# Sequence changes in a nanobody designed against a KEOPS Pcc1-like subunit

The target was the Pcc1-like subunit of the KEOPS complex from a Candidatus Bathyarchaeota archaeon. The site comprised an exposed β-strand edge and the helical surface beside it.

Target sequence: MSTKELRKITVEIPFKNEDTALIIYKSILPEITNKKSRRNQVKAKIKNNKIILAFYSRKTTMIRALCNSYIRWILSIVKVLEVLSQ

Starting nanobody (VHH) sequence: QVQLVESGGGSVQAGGSLRLSCAASGNTSSIGQMGWFRQGPGKEREGVASIMTAVAIKYYTDSVKGRFTISQDNAKNTIYLQMNSLKPEDTAMYFCAGTSNMTFDFDEPDRIDYWGRGTQVTVSS

This is the structural model for those sequences.
């Protein structure tokens, strides 16, 4: 296939319950919807206790960077929520 | 070191299903992410799906999203690839892959630390 087409990676992130998924989703959504670093490279939706992210780029190194940035951010929020519940 | 052993490959007609397994042995605590790559006739090896084992975060390429499901059984150090709605284009040698990296390495096979020998999947029309 053409090397200049957009590539898409879908990531499924499970959470313990729907409330946690909703808190995380609301925390990241403003960055996704209000900021365009590279033409809507990230889309998000929530389904039950999961967040589904889709990452788009013509370059594999960019998809890796986007995925890693969002996953690290989400995991840090999860750690904060765990600390606050103790 | 780590050994990865695939099983479950075979031949199936289009629209059918197959389930691949990959069992890890050895120093499995060093593996942070496991997944599947495939190489079709005349094509380069490409990532299919992977799972970050500690947190069960799952990654899929566009070509298989909705048809393939990756899963794990941590007690057996094993991952699975459930392949449904198979197409002739899915015909390939499927390789289990593992890495110690805590980062996504889906499109960079050179960053993979461990490879299985592969299992053939053939989908006929």
């Amino acid at each position: 296939m053409s090397t200049k087409e957009l590539r898409k990676i879908t990531v499924e992130i499970p959470f313990k319950n729907e409330d946690t998924a909703l808190i995380i989703y609301k925390s990241i959504l403003p960055e996704i919807t209000n900021k365009k670093s590279r033409r809507n490279q990230v889309k998000a939706k929530i389904k039950n206790n999961k967040i589904i992210l889709a990452f788009y780029s013509r370059k594999t190194t960019m998809i890796r960077a986007l995925c890693n940035s969002y996953i690290r951010w989400i995991l840090s929020i999860v750690k904060v929520l765990e600390v606050l519940s103790q | 070191q780590v050994q990865l052993v695939e099983s479950g490959g075979g031949s199936v007609q289009a629209g059918g299903s197959l389930r691949l397994s990959c069992a890890a042995s050895g120093n499995t605590s060093s593996i942070g992410q496991m997944g599947w790559f495939r190489q079709g006739p005349g094509k380069e090896r490409e990532g299919v799906a992977s799972i970050m084992t500690a947190v069960a975060i799952k990654y899929y390429t566009d070509s298989v999203k909705g048809r393939f499901t990756i899963s794990q059984d941590n007690a057996k150090n094993t991952i699975y690839l459930q392949m449904n709605s198979l197409k002739p284009e899915d015909t390939a040698m499927y390789f289990c892959a593992g890495t110690s990296n805590m980062t996504f390495d889906f499109d960079e096979p050179d960053r993979i630390d461990y490879w299985g020998r592969g299992t053939q999947v053939t989908v006929s029309s």

All structures and outcomes were computed rather than measured, with each change judged by how a predictive model rated the interface. Residues were numbered sequentially along each chain, without an antibody numbering scheme.

In the starting model, binder K58, Y60 and D62 formed backbone hydrogen bonds with target strand residues E12, T10 and K8, respectively, while CDR3 lay against the helical surface. Each step altered the working design, meaning the best sequence so far, and was compared with it.

1. F106I and R111K altered CDR3, where F106 rested on target I9 and R111 lay near the similarly charged target R64. Predicted binding was far weaker, and the pair was discarded. No reliable pose emerged. Isoleucine may have fitted less well than the aromatic ring, while lysine kept the positive charge, but their effects could not be separated.

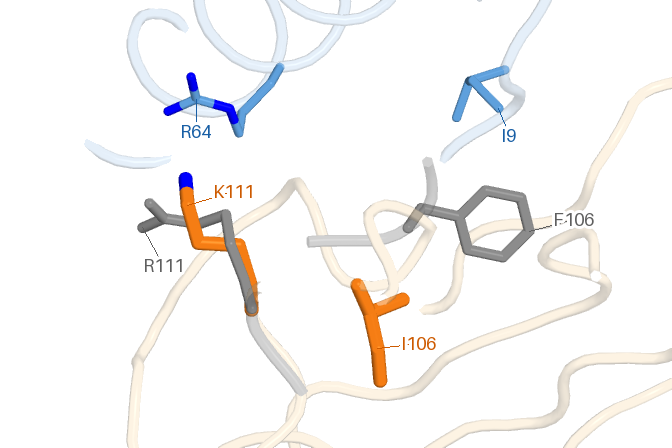
Binder F106I and R111K are overlaid on the earlier pose near target I9 and R64, with old side chains gray, new ones orange and target residues blue. Throughout, dashed lines are the polar contacts of just the one model drawn; a bond that most other predictions lack is treated as absent in the text.

2. I57L in CDR2 was combined with D105N in CDR3. I57 contacted target I13 and I71, whereas D105 only grazed target R64. The modelled interface deteriorated sharply, leaving the working design unchanged and the variant's placement uncertain. Leucine's different branching or the loss of a negative charge near the arginine could have been responsible.

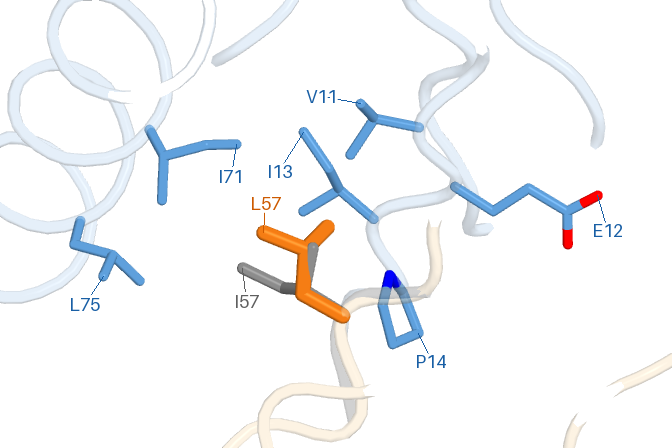
Binder I57L is overlaid on the earlier pose beside target I13, I71 and L75.

3. K58V and F104E changed the CDR2 residue paired with target E12 and a CDR3 residue lying against target I9, R64 and C67. This variant was predicted to bind much more weakly and was dropped. Its contacts were unresolved, although putting a carboxylate into a largely nonpolar site would plausibly be costly.

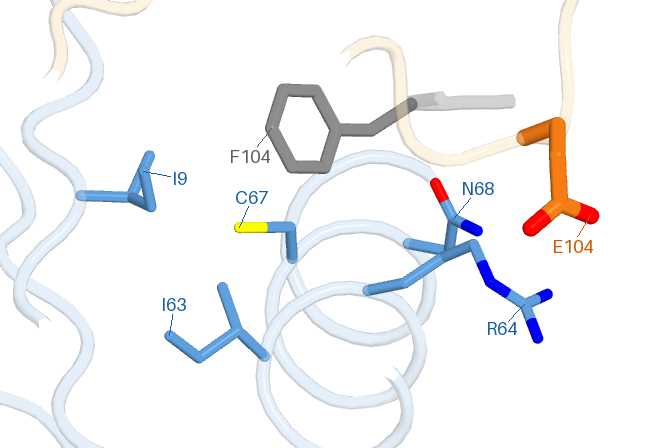
Binder F104E is superimposed on the earlier pose among target I9, R64 and C67.

4. T103I and E108R both fell in CDR3, where T103 touched target N68 and E108 formed a salt bridge with target R64. A large fall in predicted binding ruled the pair out. The nanobody could not be placed reliably; charge reversal probably introduced repulsion, and isoleucine also removed a hydroxyl beside a polar neighbour.

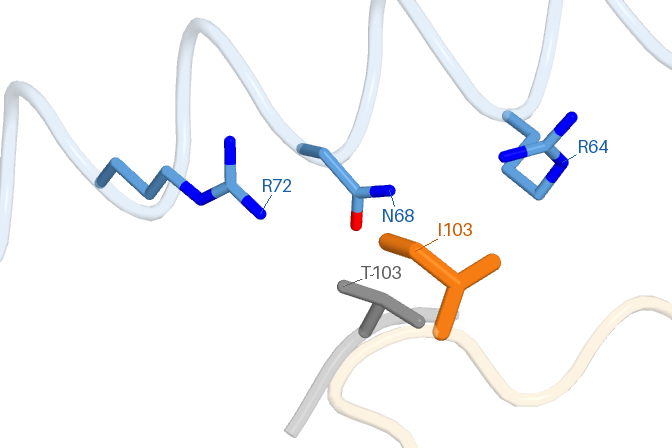
Binder T103I is overlaid on the earlier pose near target R64, N68 and R72.

5. T103Y enlarged the residue touching target N68, and R111I removed the positive charge near target R64. Predicted binding was much weaker, so neither was kept. No dependable arrangement was found. Any relief of repulsion may have been outweighed by tyrosine's bulk or by an altered loop shape.

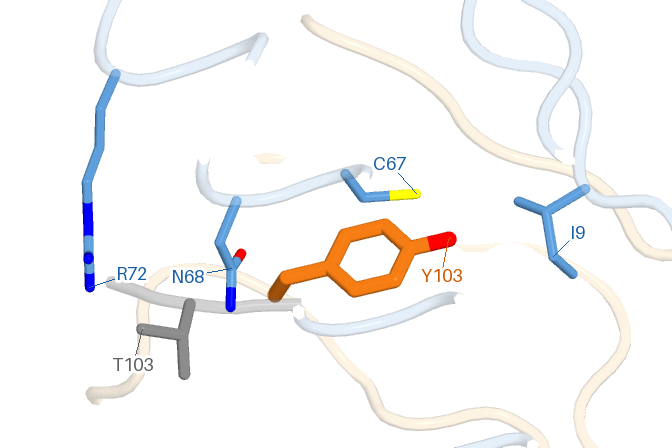
Binder T103Y is placed on the earlier pose beside target C67, N68 and R72.

6. I57M and D107T replaced the contact with target I13 and I71 and a CDR3 residue resting on target T60. The modelled interface deteriorated greatly, and the variant was set aside without a trustworthy pose. Flexible methionine may have filled the hydrophobic patch poorly, while threonine removed an acid from a loop facing basic residues.

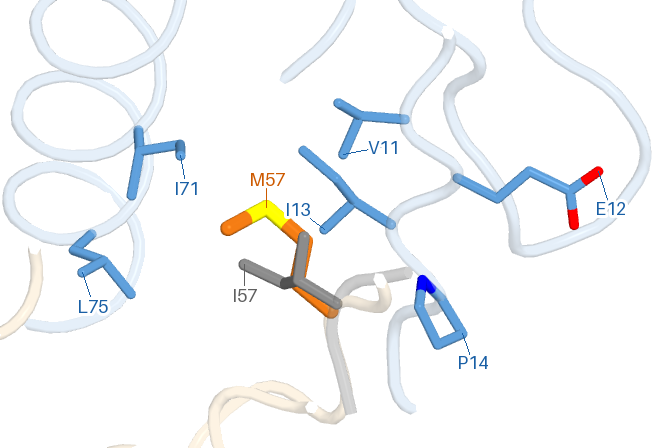
Binder I57M is shown with target I13, I71 and L75.

7. K58P and F106Y affected the backbone partner of target E12 and the ring against target I9. The pair was predicted to bind far more weakly and was rejected. Although the new geometry was uncertain, proline lacks an amide hydrogen and constrains the backbone, making disrupted strand pairing a likely contributor.

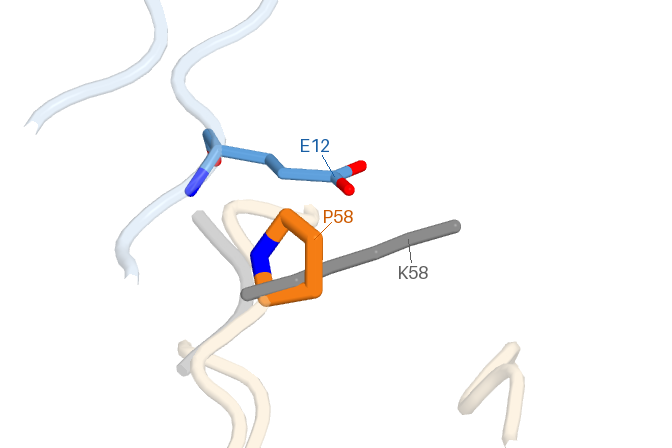
Binder K58P is overlaid on the earlier pose opposite target E12.

8. Q33N shortened a CDR1 residue without persistent target contacts, while F104N replaced the ring against target I9, R64 and C67. Predicted binding weakened severely, and the starting sequence was retained. No convincing complex resulted. Loss of the large hydrophobic side chain seemed the likelier cause, though an indirect effect of Q33N remained possible.

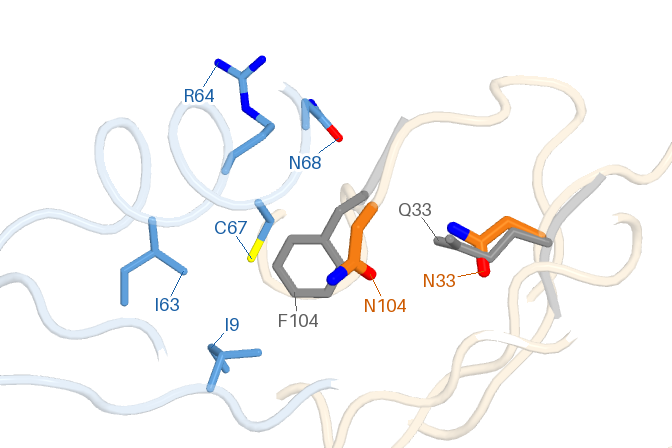
Binder F104N and Q33N are superimposed on the earlier pose, with target I9, R64 and C67 drawn.

9. A56E and I57V changed adjacent CDR2 residues, of which A56 brushed target E12 and P14 and I57 met target I13 and I71. The modelled interface deteriorated markedly, and both were abandoned. With no secure pose, repulsion from target E12 and valine's shorter reach were only possible explanations.

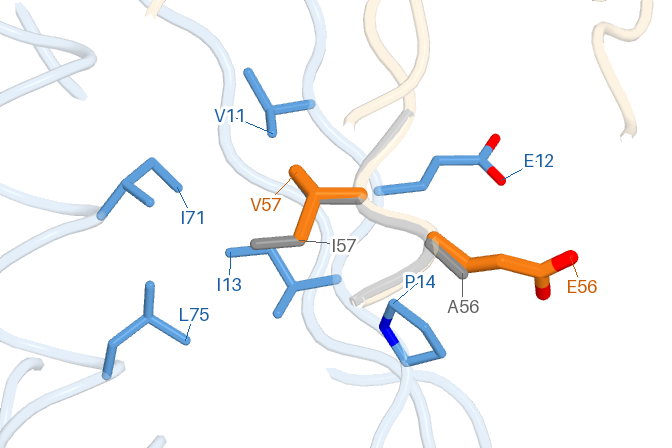
Binder A56E and I57V are overlaid on the earlier pose near target E12, I13, P14 and I71.

10. I57M, at the contact with target I13 and I71, was now paired with R111S, near target R64. Much weaker predicted binding left the working design as it was. The variant's contacts could not be assigned. Sharing methionine with step 6 cast suspicion on that residue, but neither step isolated it.

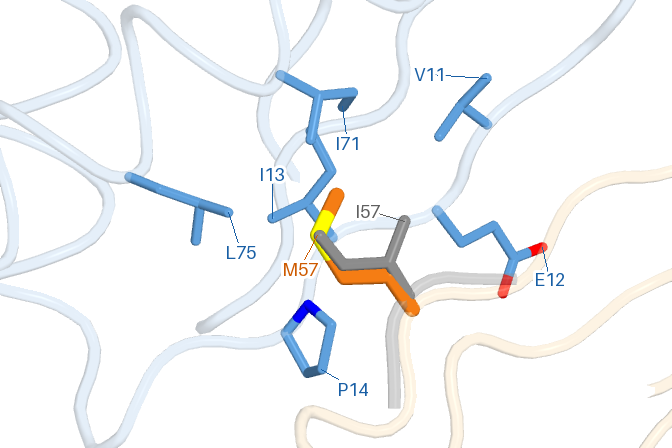
Binder I57M is placed on the earlier pose among target V11, I13 and I71.

11. K58N and T103Q introduced amides at the positions contacting target E12 and N68, respectively. The nanobody was predicted to bind far more weakly, and the changes were not adopted. Its position was poorly defined. Asparagine's low strand preference or glutamine's extra length may have disturbed the fit.

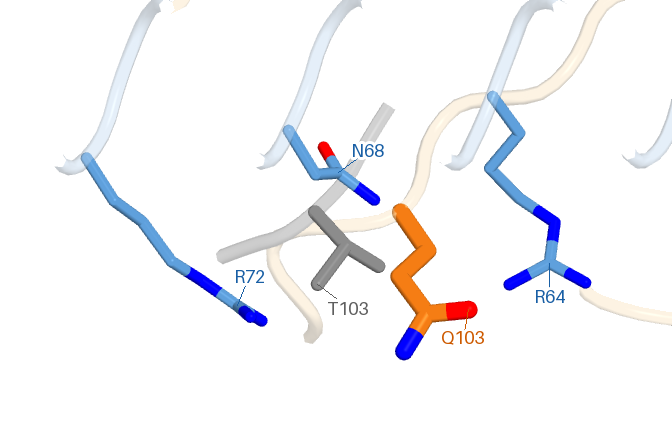
Binder T103Q is overlaid on the earlier pose beside target R64, N68 and R72.

12. I57L and E108L placed leucines at the contact with target I13 and I71 and at the salt bridge to target R64. Predicted binding fell steeply, so the pair was discarded. No reliable pose was obtained, but leucine could not have preserved the ionic interaction, and its shape may also have been unsuitable at binder position 57.

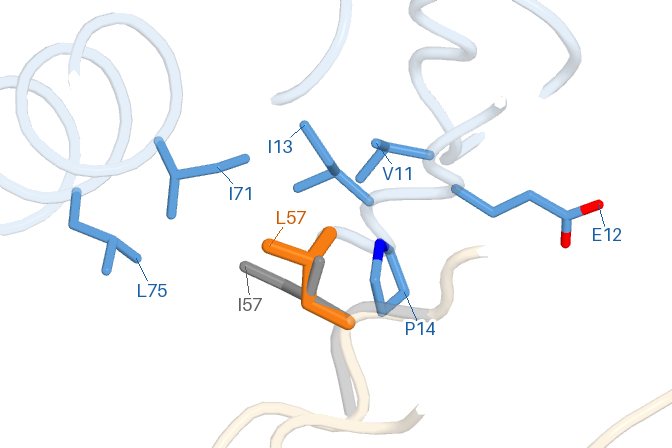
Binder I57L is superimposed on the earlier pose near target I13, P14 and I71.

13. G32K altered a CDR1 position with no consistent target contact, and K58R changed the backbone partner of target E12. The modelled interface improved, and both substitutions entered the working design. K32 made no lasting contact, while R58 preserved the backbone hydrogen bond. Around target R64, binder D107 gained a salt bridge and R111 gained a packing contact, whereas E108 lost both kinds of interaction. Binder F106 also left target I9. Arginine plausibly suited the strand by remaining long and basic, but the local contacts did not explain the gain, and neither substitution could be credited alone.

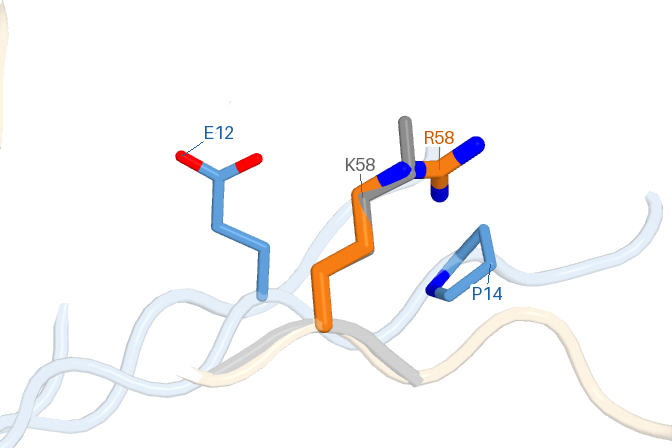
Binder K58R is shown beside target E12 and P14.

14. V55Y enlarged a CDR2 residue that skimmed target P14. It accompanied F104L, where phenylalanine touched target I9 and C67 and hydrogen-bonded through its backbone to target N68. Predicted binding was weaker, so the step 13 design was retained. Y55 reached target L75, and L104 kept the contacts with target C67 and N68 but lost I9. Binder F106 returned to target I9, E108 regained its salt bridge to target R64, and R111 ceased packing there. The smaller leucine may have filled the site incompletely, although a cost from Y55 could not be excluded.

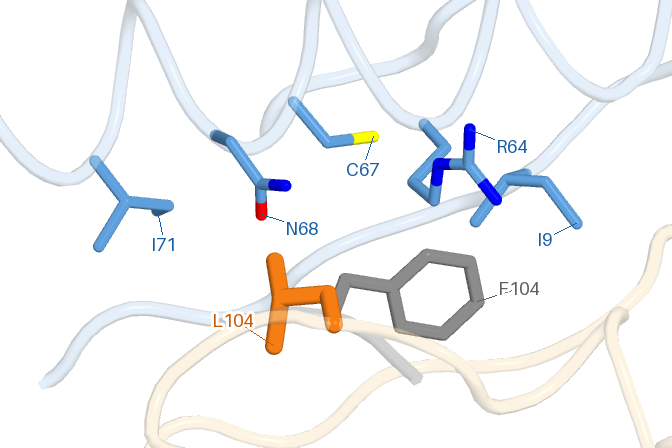
Binder F104L is shown among target I9, C67 and N68.

15. F104V and E108Y replaced the ring against target I9 and C67 and an acid that now only lightly touched target T60 and R64. The modelled interface deteriorated drastically, and neither substitution was carried forward. The pose was unresolved. Valine was probably too short to replace the ring, and removing negative charge near target R64 may have added to the loss.

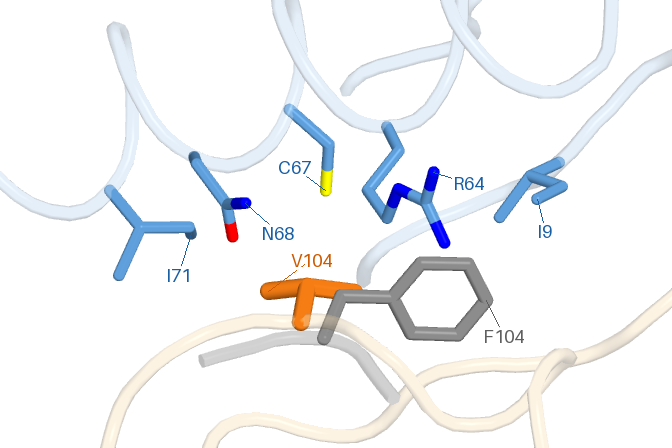
Binder F104V is shown with target I9, R64 and C67.

16. D105V and F106L changed CDR3 residues that had no stable target contacts in the working design. The variant was predicted to bind more tightly and became the working design. Neither new side chain engaged the target steadily. However, binder F104 gained contact with target I63, and D107 switched its salt bridge from target R64 to target R7. Binder E108 settled against target R64 as R111 lost its packing there. These shifts suggested an indirect benefit through loop shape, attributable only to the pair.

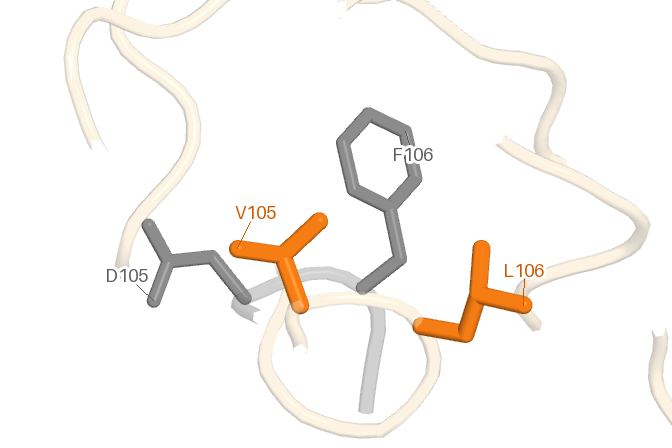
Binder D105V and F106L are shown with no target residue close enough to be drawn.

The best design overall came from step 16. It carried G32K, K58R, D105V and F106L, and its predicted binding was stronger than that of the starting nanobody.

Final sequence: QVQLVESGGGSVQAGGSLRLSCAASGNTSSIKQMGWFRQGPGKEREGVASIMTAVAIRYYTDSVKGRFTISQDNAKNTIYLQMNSLKPEDTAMYFCAGTSNMTFVLDEPDRIDYWGRGTQVTVSS

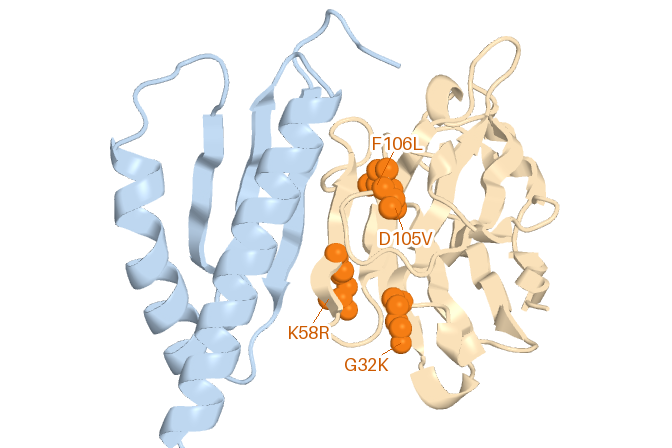
The whole final complex is shown with the target pale blue, the binder pale orange and side chains that differ from the start as orange spheres.

Taken together, the predictions favored a binder that paired with the target's strand edge and covered the neighbouring hydrophobic surface. In the confidently modelled final complex, binder R58, Y60 and D62 supplied the backbone pairing, with a long basic residue apparently suiting position 58. Binder I57 covered target I13, I71 and L75, while the aromatic binder Y59 met target V11 and C67. Binder F104 lay among target I9, I63, R64 and C67, and the small, polar T103 touched target N68. Acidic side chains at binder positions 107 and 108 complemented target R7 and R64.

The predictions argued against proline in the paired strand, reshaping binder I57, enlarging T103, replacing F104 with smaller or polar residues, and removing the acids at 107 and 108. Replacing binder R111 never accompanied an improvement either, despite its proximity to target R64. Because every substitution came with a partner, these preferences remained inferences. The favored changes preserved the strand pairing and the central hydrophobic side chains, varying instead a residue that contacted the target through its backbone and loop positions outside steady contact.